The target is the ricin B-type lectin domain of beta-galactoside-specific lectin 4 from Viscum album: SEPTVRIVGRNGMNVDVRDDDFHDGNQIQLWPSKSNNDPNQLWTIKRDGTIRSNGSCLTTYGYTAGVYVMIFDCNTAVREATIWQIWGNGTIINPRSNLALAASSGIKGTTLTVQTLDYTLGQGWLAG

The starting antibody Fv, with its heavy and light chains each numbered sequentially: VH: QITLKESGPTLVKPTQTLTLTCTFSGFSLTTGPEAVSWIRQPPGKALEWLASILTIDQKFYNPSLKSRLTVTKDTSKNQVVLTMTNMDPVDTATYYCARLRWETIDYWGQGTLVTVSS VL: DIQMTQSPSSLSTSVGDRVTITCRASQDILDILAWYQQKPGKAPKLLIYDADKLQSGVASRFSGSGSGTDFTFTISSLQPEDVATYFCQQSKSLPWTFGQGTKLEIK

Every structure and binding outcome here comes from computational prediction, not from measurement.

How does heavy W102F with light D31W/I32Y stack up against the starting design, our current lead? Far behind it in predicted binding. In the lead, heavy Trp102 lies against a largely nonpolar target patch including Met70, Phe72 and Val78, while light Asp31 forms a salt bridge to target Arg96 and light Ile32 rests against it. Shrinking the ring and removing the charge could both hurt, but the candidate has no reliable modelled position to inspect.

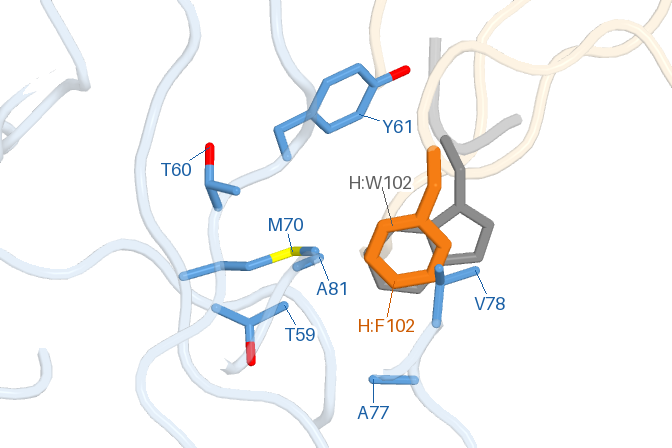
Heavy W102F, with the old side chain gray, the new one orange, and target residues including Met70 and Val78 blue. Throughout, dashed lines are the polar contacts of just the one model drawn; the text goes by what most predictions agree on, which may be fewer bonds.

Is heavy G32L/E103S with light K53N expected to increase affinity? No, a large decrease is expected. The lead's heavy Glu103 hydrogen-bonds to target Tyr63 and Thr64, and the heavy Gly32 backbone to target Tyr68; light Lys53 is peripheral. The candidate cannot be placed with confidence, so serine's shorter reach and the loss of glycine's flexibility are only possible causes.

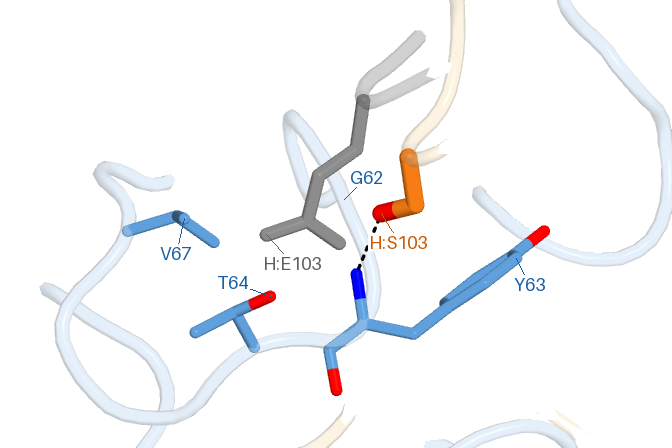
Heavy E103S beside target Gly62, Tyr63 and Thr64.

If heavy E34L/F60H/T104I were made, would it lose grip? No, its predicted grip stays about the same, and we keep the lead. Heavy Leu34 gains a backbone hydrogen bond to target Tyr61 as heavy Pro33 loses one. Heavy His60 only grazes target Gly66 and Val67, where phenylalanine packed, and heavy position 104 makes no lasting contact either way.

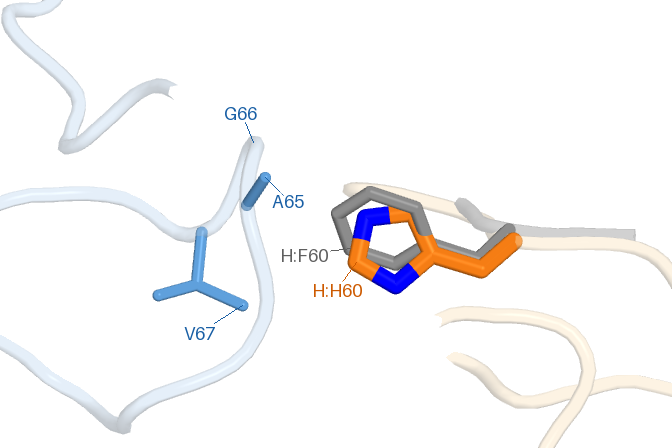
Heavy F60H near target Ala65, Gly66 and Val67.

Could heavy Q58W/F60W with light D31F give a tighter hold? No, the modelled hold is much looser. These replacements remove the heavy Gln58 amide, which bonds to the target backbone at Gly66 and Tyr68, and the light Asp31 charge facing target Arg96. Two tryptophans may also crowd the loop, though no dependable arrangement emerges to show it.

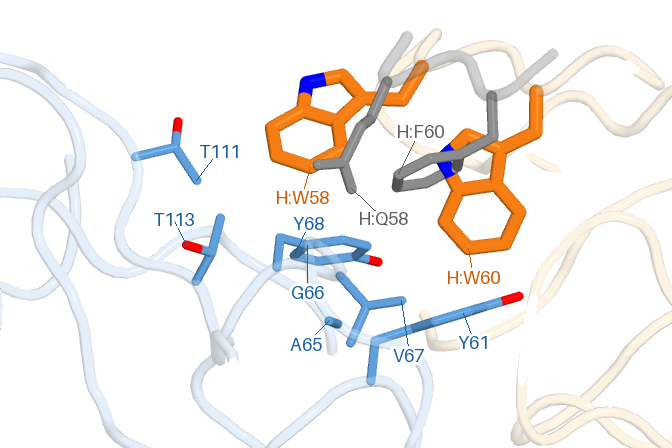
Heavy Q58W/F60W with target Gly66, Val67 and Tyr68.

Does heavy P33W bind more tightly than the current lead? No, slightly less tightly, by prediction. Tryptophan keeps proline's contacts with target Tyr61 and Phe72 and adds Asp24 and Met70. However, this position's backbone hydrogen bond to target Tyr61 disappears, as does the bond from heavy Thr55 to target Tyr68. The extra surface apparently fails to repay those losses.

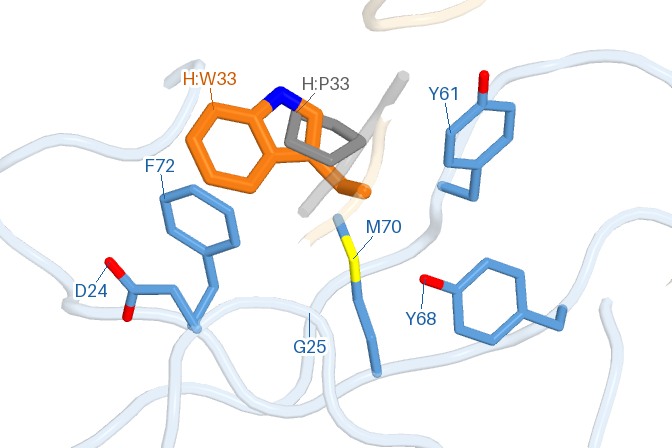
Heavy P33W among target Asp24, Tyr61, Met70 and Phe72.

How does heavy P33V compare with the current lead? Roughly level in computed binding, so the lead stays. Yet the antibody docks differently, with valine against target Thr64 instead of Tyr61 and Phe72. A similar outcome need not mean a similar interface.

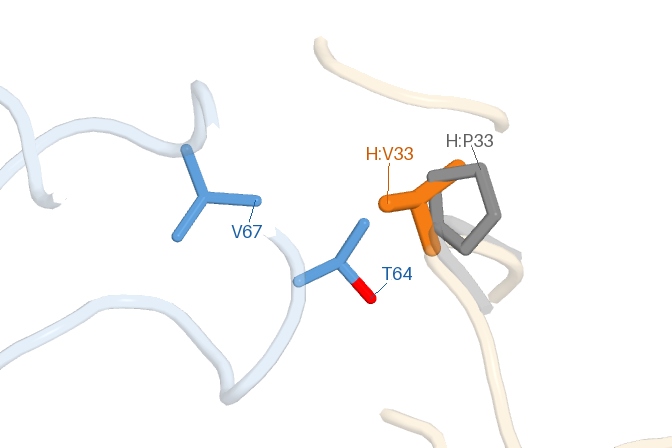
Heavy P33V near target Thr64 and Val67, with the old binder laid onto the new pose.

Should we expect heavy E34I/T55F/W102L to increase affinity? No, expect a large decrease. Phenylalanine lacks the heavy Thr55 hydroxyl that bonds to target Tyr68, and leucine offers the nonpolar patch far less surface than heavy Trp102. Heavy Glu34 has little contact to lose. Without a trustworthy structure, we cannot divide the blame.

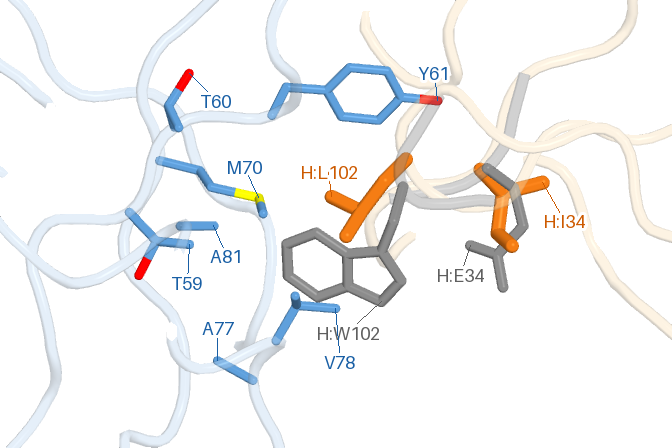
Heavy E34I/W102L with target Tyr61, Met70 and Val78.

Would heavy Q58N/W102Y with light K92G lose grip? Yes, its predicted grip loosens greatly. The antibody settles differently: heavy Tyr102 leaves tryptophan's patch for target Thr64, Gly66 and Val67, heavy Asn58 moves onto that patch, and the light Gly92 backbone bonds to target Arg18. Even conservative-looking replacements may, together, remove what fixes the orientation.

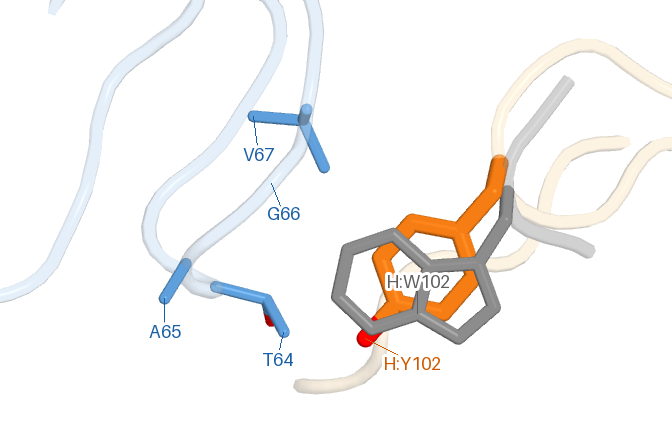
Heavy W102Y near target Thr64, Gly66 and Val67, with the old binder superimposed on the new pose.

Could heavy T31S with light K92M/W96L tighten the hold? Yes, slightly, in the prediction, and this becomes the current lead. Where lysine only skimmed the surface, light Met92 makes a backbone-to-backbone hydrogen bond with target Ala65. Meanwhile, heavy Ser31 eases away from target His23, and light Leu96 cannot make tryptophan's hydrogen bond to target Thr64. A better-seated light loop may outweigh these losses, but no replacement is isolated.

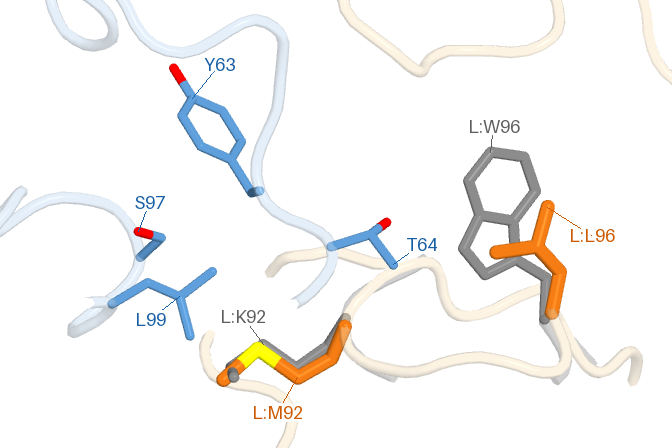
Light K92M/W96L beside target Tyr63, Thr64 and Ser97.

Does heavy S31T/E34L with light L94F bind more tightly than the current lead? Yes, it is predicted to, and all three carry forward. Light Phe94 keeps leucine's contact with target Thr64 and extends to Val67, while both heavy positions remain marginal. The broader ring covering a nonpolar side chain is a plausible explanation, though the heavy replacements may contribute.

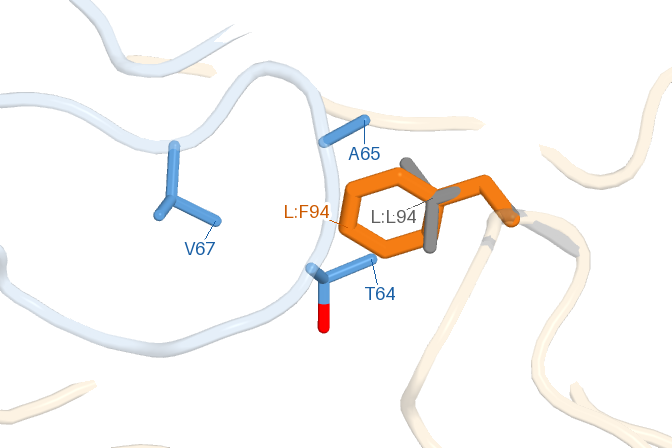
Light L94F with target Thr64, Ala65 and Val67.

Where does heavy G32N/E103S with light M92L stand against the current lead? Far behind in modelled binding. Heavy Ser103 retains glutamate's hydrogen bonds but no longer nestles against target Tyr61, Gly62 and Thr64. Heavy Asn32 adds bonds to target Gly25 and Tyr68, and light Leu92 bonds through its backbone to target Ala65. However, heavy Pro33 and Trp102 both lose target Phe72, suggesting that added hydrogen bonds do not compensate for disturbed packing.

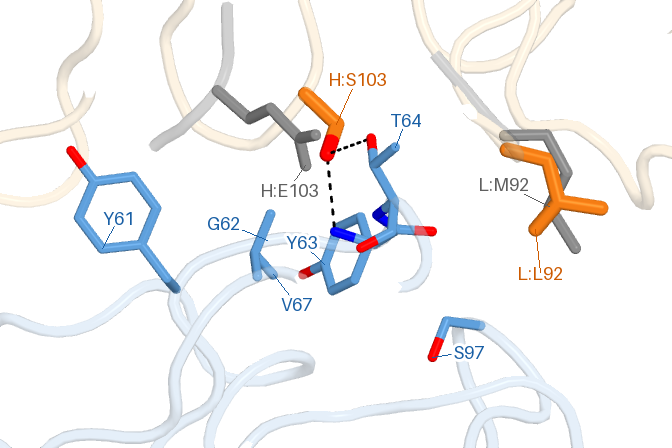
Heavy E103S and light M92L around target Tyr61, Tyr63, Thr64 and Ser97.

Is heavy Q58T/W102M with light S93Y expected to raise affinity? No, little change is expected, and the lead stays. Heavy Thr58 trades glutamine's hydrogen bonds for contact with target Tyr68. Heavy Met102 keeps only Val78 of the target patch while reaching Gly62 and Tyr63, and light Tyr93 gains target Ala65. Gains may balance losses, so tryptophan is not indispensable in every combination.

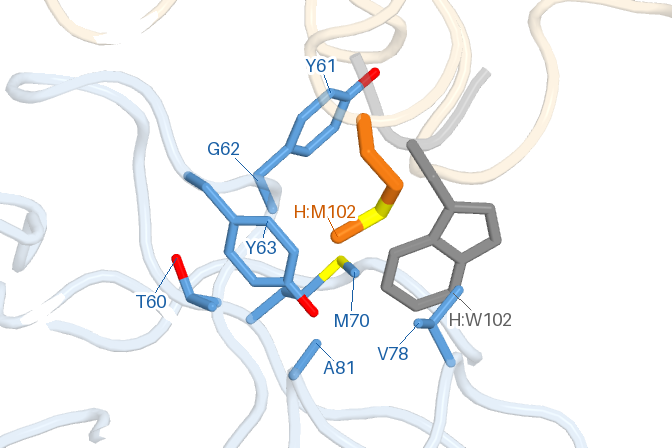
Heavy W102M among target Gly62, Tyr63, Met70 and Val78.

If we made heavy F60H/T104I with light L96W, would it lose grip? No, its computed grip tightens slightly, making it the current lead. Restored light Trp96 both presses against target Thr64 and hydrogen-bonds to it, whereas leucine hardly reached it. Heavy His60 has less contact than phenylalanine, and heavy Ile104 has none that persists. Both appeared in an earlier neutral candidate, so tryptophan is the likeliest contributor.

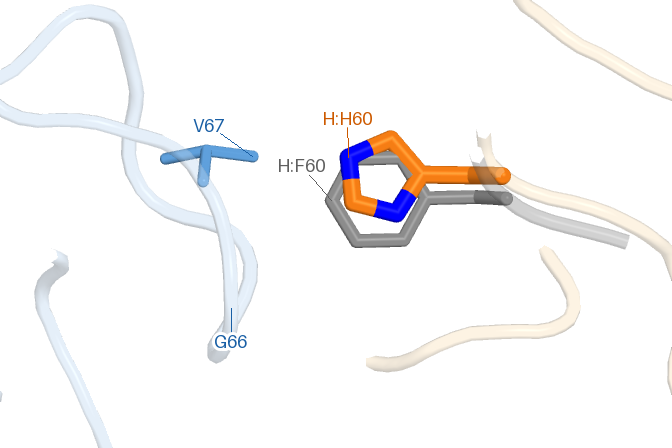
Heavy F60H beside target Gly66 and Val67.

Could heavy H60R with light L30Q/D31Q strengthen the hold? No, a much looser hold is predicted. In the lead, light Leu30 rests on target Ser97 and light Asp31 pairs with target Arg96. Neutral glutamine cannot preserve that salt bridge, and heavy Arg60 brings a long, charged side chain to an uncharged stretch of target. Either may matter, but the candidate's placement is too uncertain to tell.

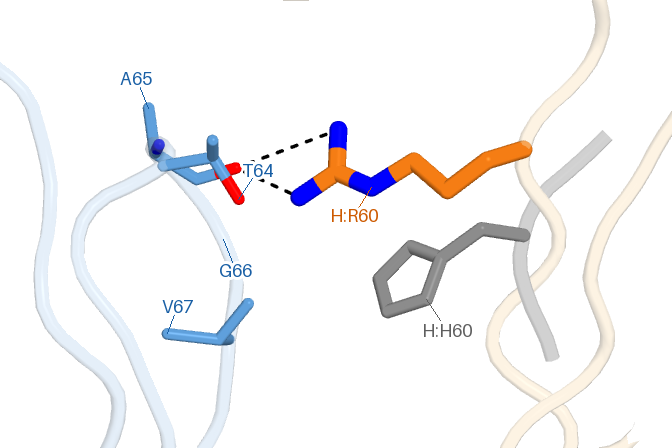
Heavy H60R near target Thr64, Gly66 and Val67.

Does heavy I56Y bind more tightly than the current lead? No, far less tightly, according to the model. Isoleucine fits against target Gln27 and Tyr68; tyrosine keeps Gln27 and hydrogen-bonds to target Asn26 but gives up Tyr68. Heavy Gln58 also loses its bond to the target Tyr68 backbone. This lone replacement suggests that a compact, branched side chain fits better, although the mixed contact changes hardly explain so large a drop.

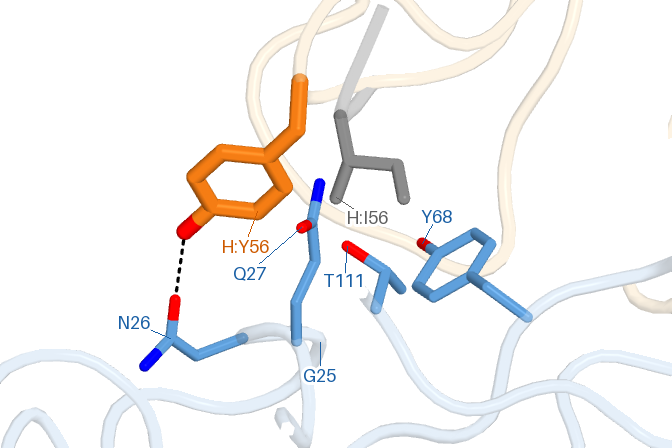
Heavy I56Y with target Asn26, Gln27 and Tyr68.

How does heavy A35G stack up against the current lead? Slightly ahead in predicted binding, so we carry it forward. Alanine and glycine alike only brush target Tyr61, but heavy Gln58 now leans on target Tyr68 and heavy Glu103 on target Tyr63. Removing a methyl group may let the neighbouring loops settle closer.

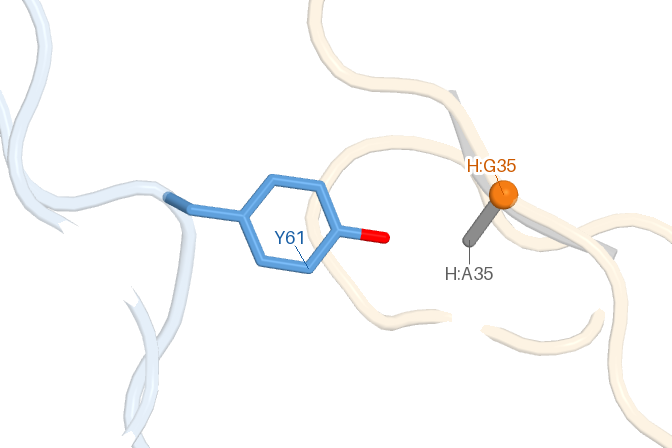
Heavy A35G beside target Tyr61.

Is heavy H60F/L100G with light M92K expected to increase affinity? No, a large decrease is expected. Heavy Phe60 regains target Gly66 and Val67, and light Lys92 adds a bond to the target Ser97 backbone. Elsewhere, though, heavy Leu54 loses target Tyr61 and Tyr68, and heavy Ile56 loses target Gln27. Heavy Leu100 scarcely meets the target, but it may support the loops in a way glycine cannot.

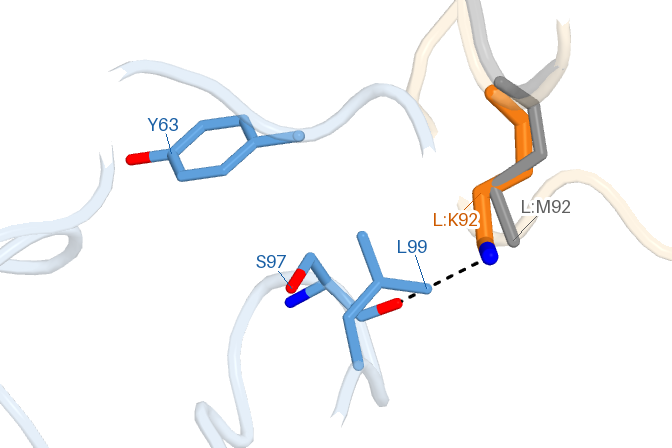
Light M92K near target Tyr63, Ser97 and Leu99.

Would heavy I56T/Q58D with light L30N lose grip? Yes, its modelled grip loosens sharply. Heavy Ile56 and light Leu30 surrender nonpolar surface, and aspartate cannot donate hydrogen bonds to the target backbone as heavy Gln58 can. These remain inferences, since no convincing complex emerges.

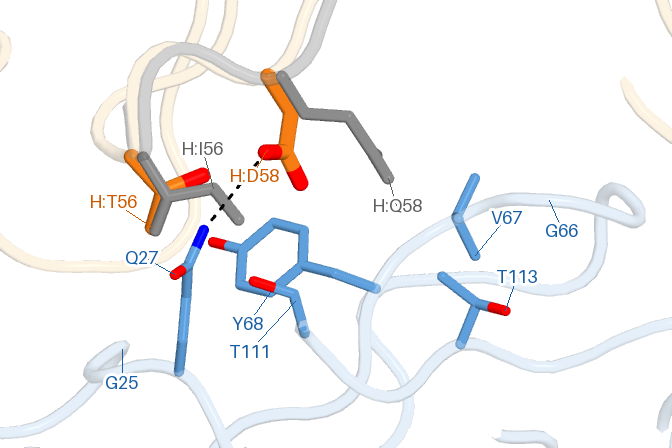
Heavy I56T/Q58D among target Gln27, Gly66, Val67 and Tyr68.

The best design overall carries heavy E34L/A35G/F60H/T104I and light K92M/L94F. It has a confidently modelled interface and is predicted to bind far better than the start.

Its sequence is: VH: QITLKESGPTLVKPTQTLTLTCTFSGFSLTTGPLGVSWIRQPPGKALEWLASILTIDQKHYNPSLKSRLTVTKDTSKNQVVLTMTNMDPVDTATYYCARLRWEIIDYWGQGTLVTVSS VL: DIQMTQSPSSLSTSVGDRVTITCRASQDILDILAWYQQKPGKAPKLLIYDADKLQSGVASRFSGSGSGTDFTFTISSLQPEDVATYFCQQSMSFPWTFGQGTKLEIK

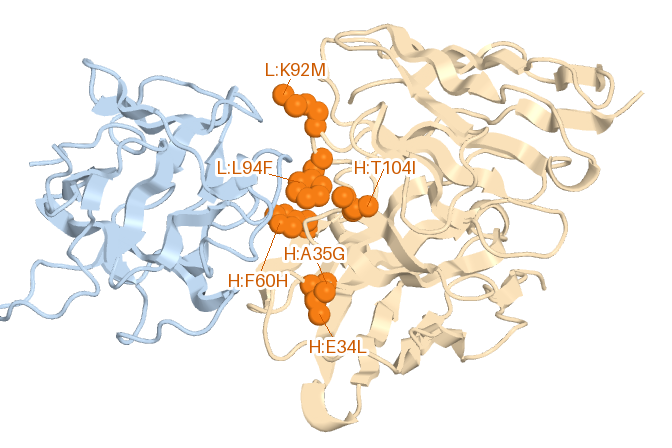
The final complex, with the target pale blue, the binder pale orange, and side chains that differ from the start as orange spheres.

So what does this target want? The predictions favor a broad nonpolar side chain at heavy 102, with tryptophan covering target Met70, Phe72 and Val78; methionine is tolerated in one combination. Compact heavy Pro33, Leu54 and Ile56 suit the surface around target Tyr61 and Tyr68. The target loop between those tyrosines takes hydrogen bonds from heavy Gln58, heavy Glu103, light Trp96 and the light Met92 backbone, with aromatic cover from light Phe94. Acidic light Asp31 and Asp50 complement target Arg96.

The predictions argue against tyrosine at heavy 56. Less certainly, because these replacements come in groups, they also discourage neutralizing light Asp31, enlarging heavy Gly32 while shortening heavy Glu103, and removing the side chain of heavy Leu100. Above all, they favor keeping the established packing intact, since new hydrogen bonds repeatedly fail to rescue candidates that disturb it.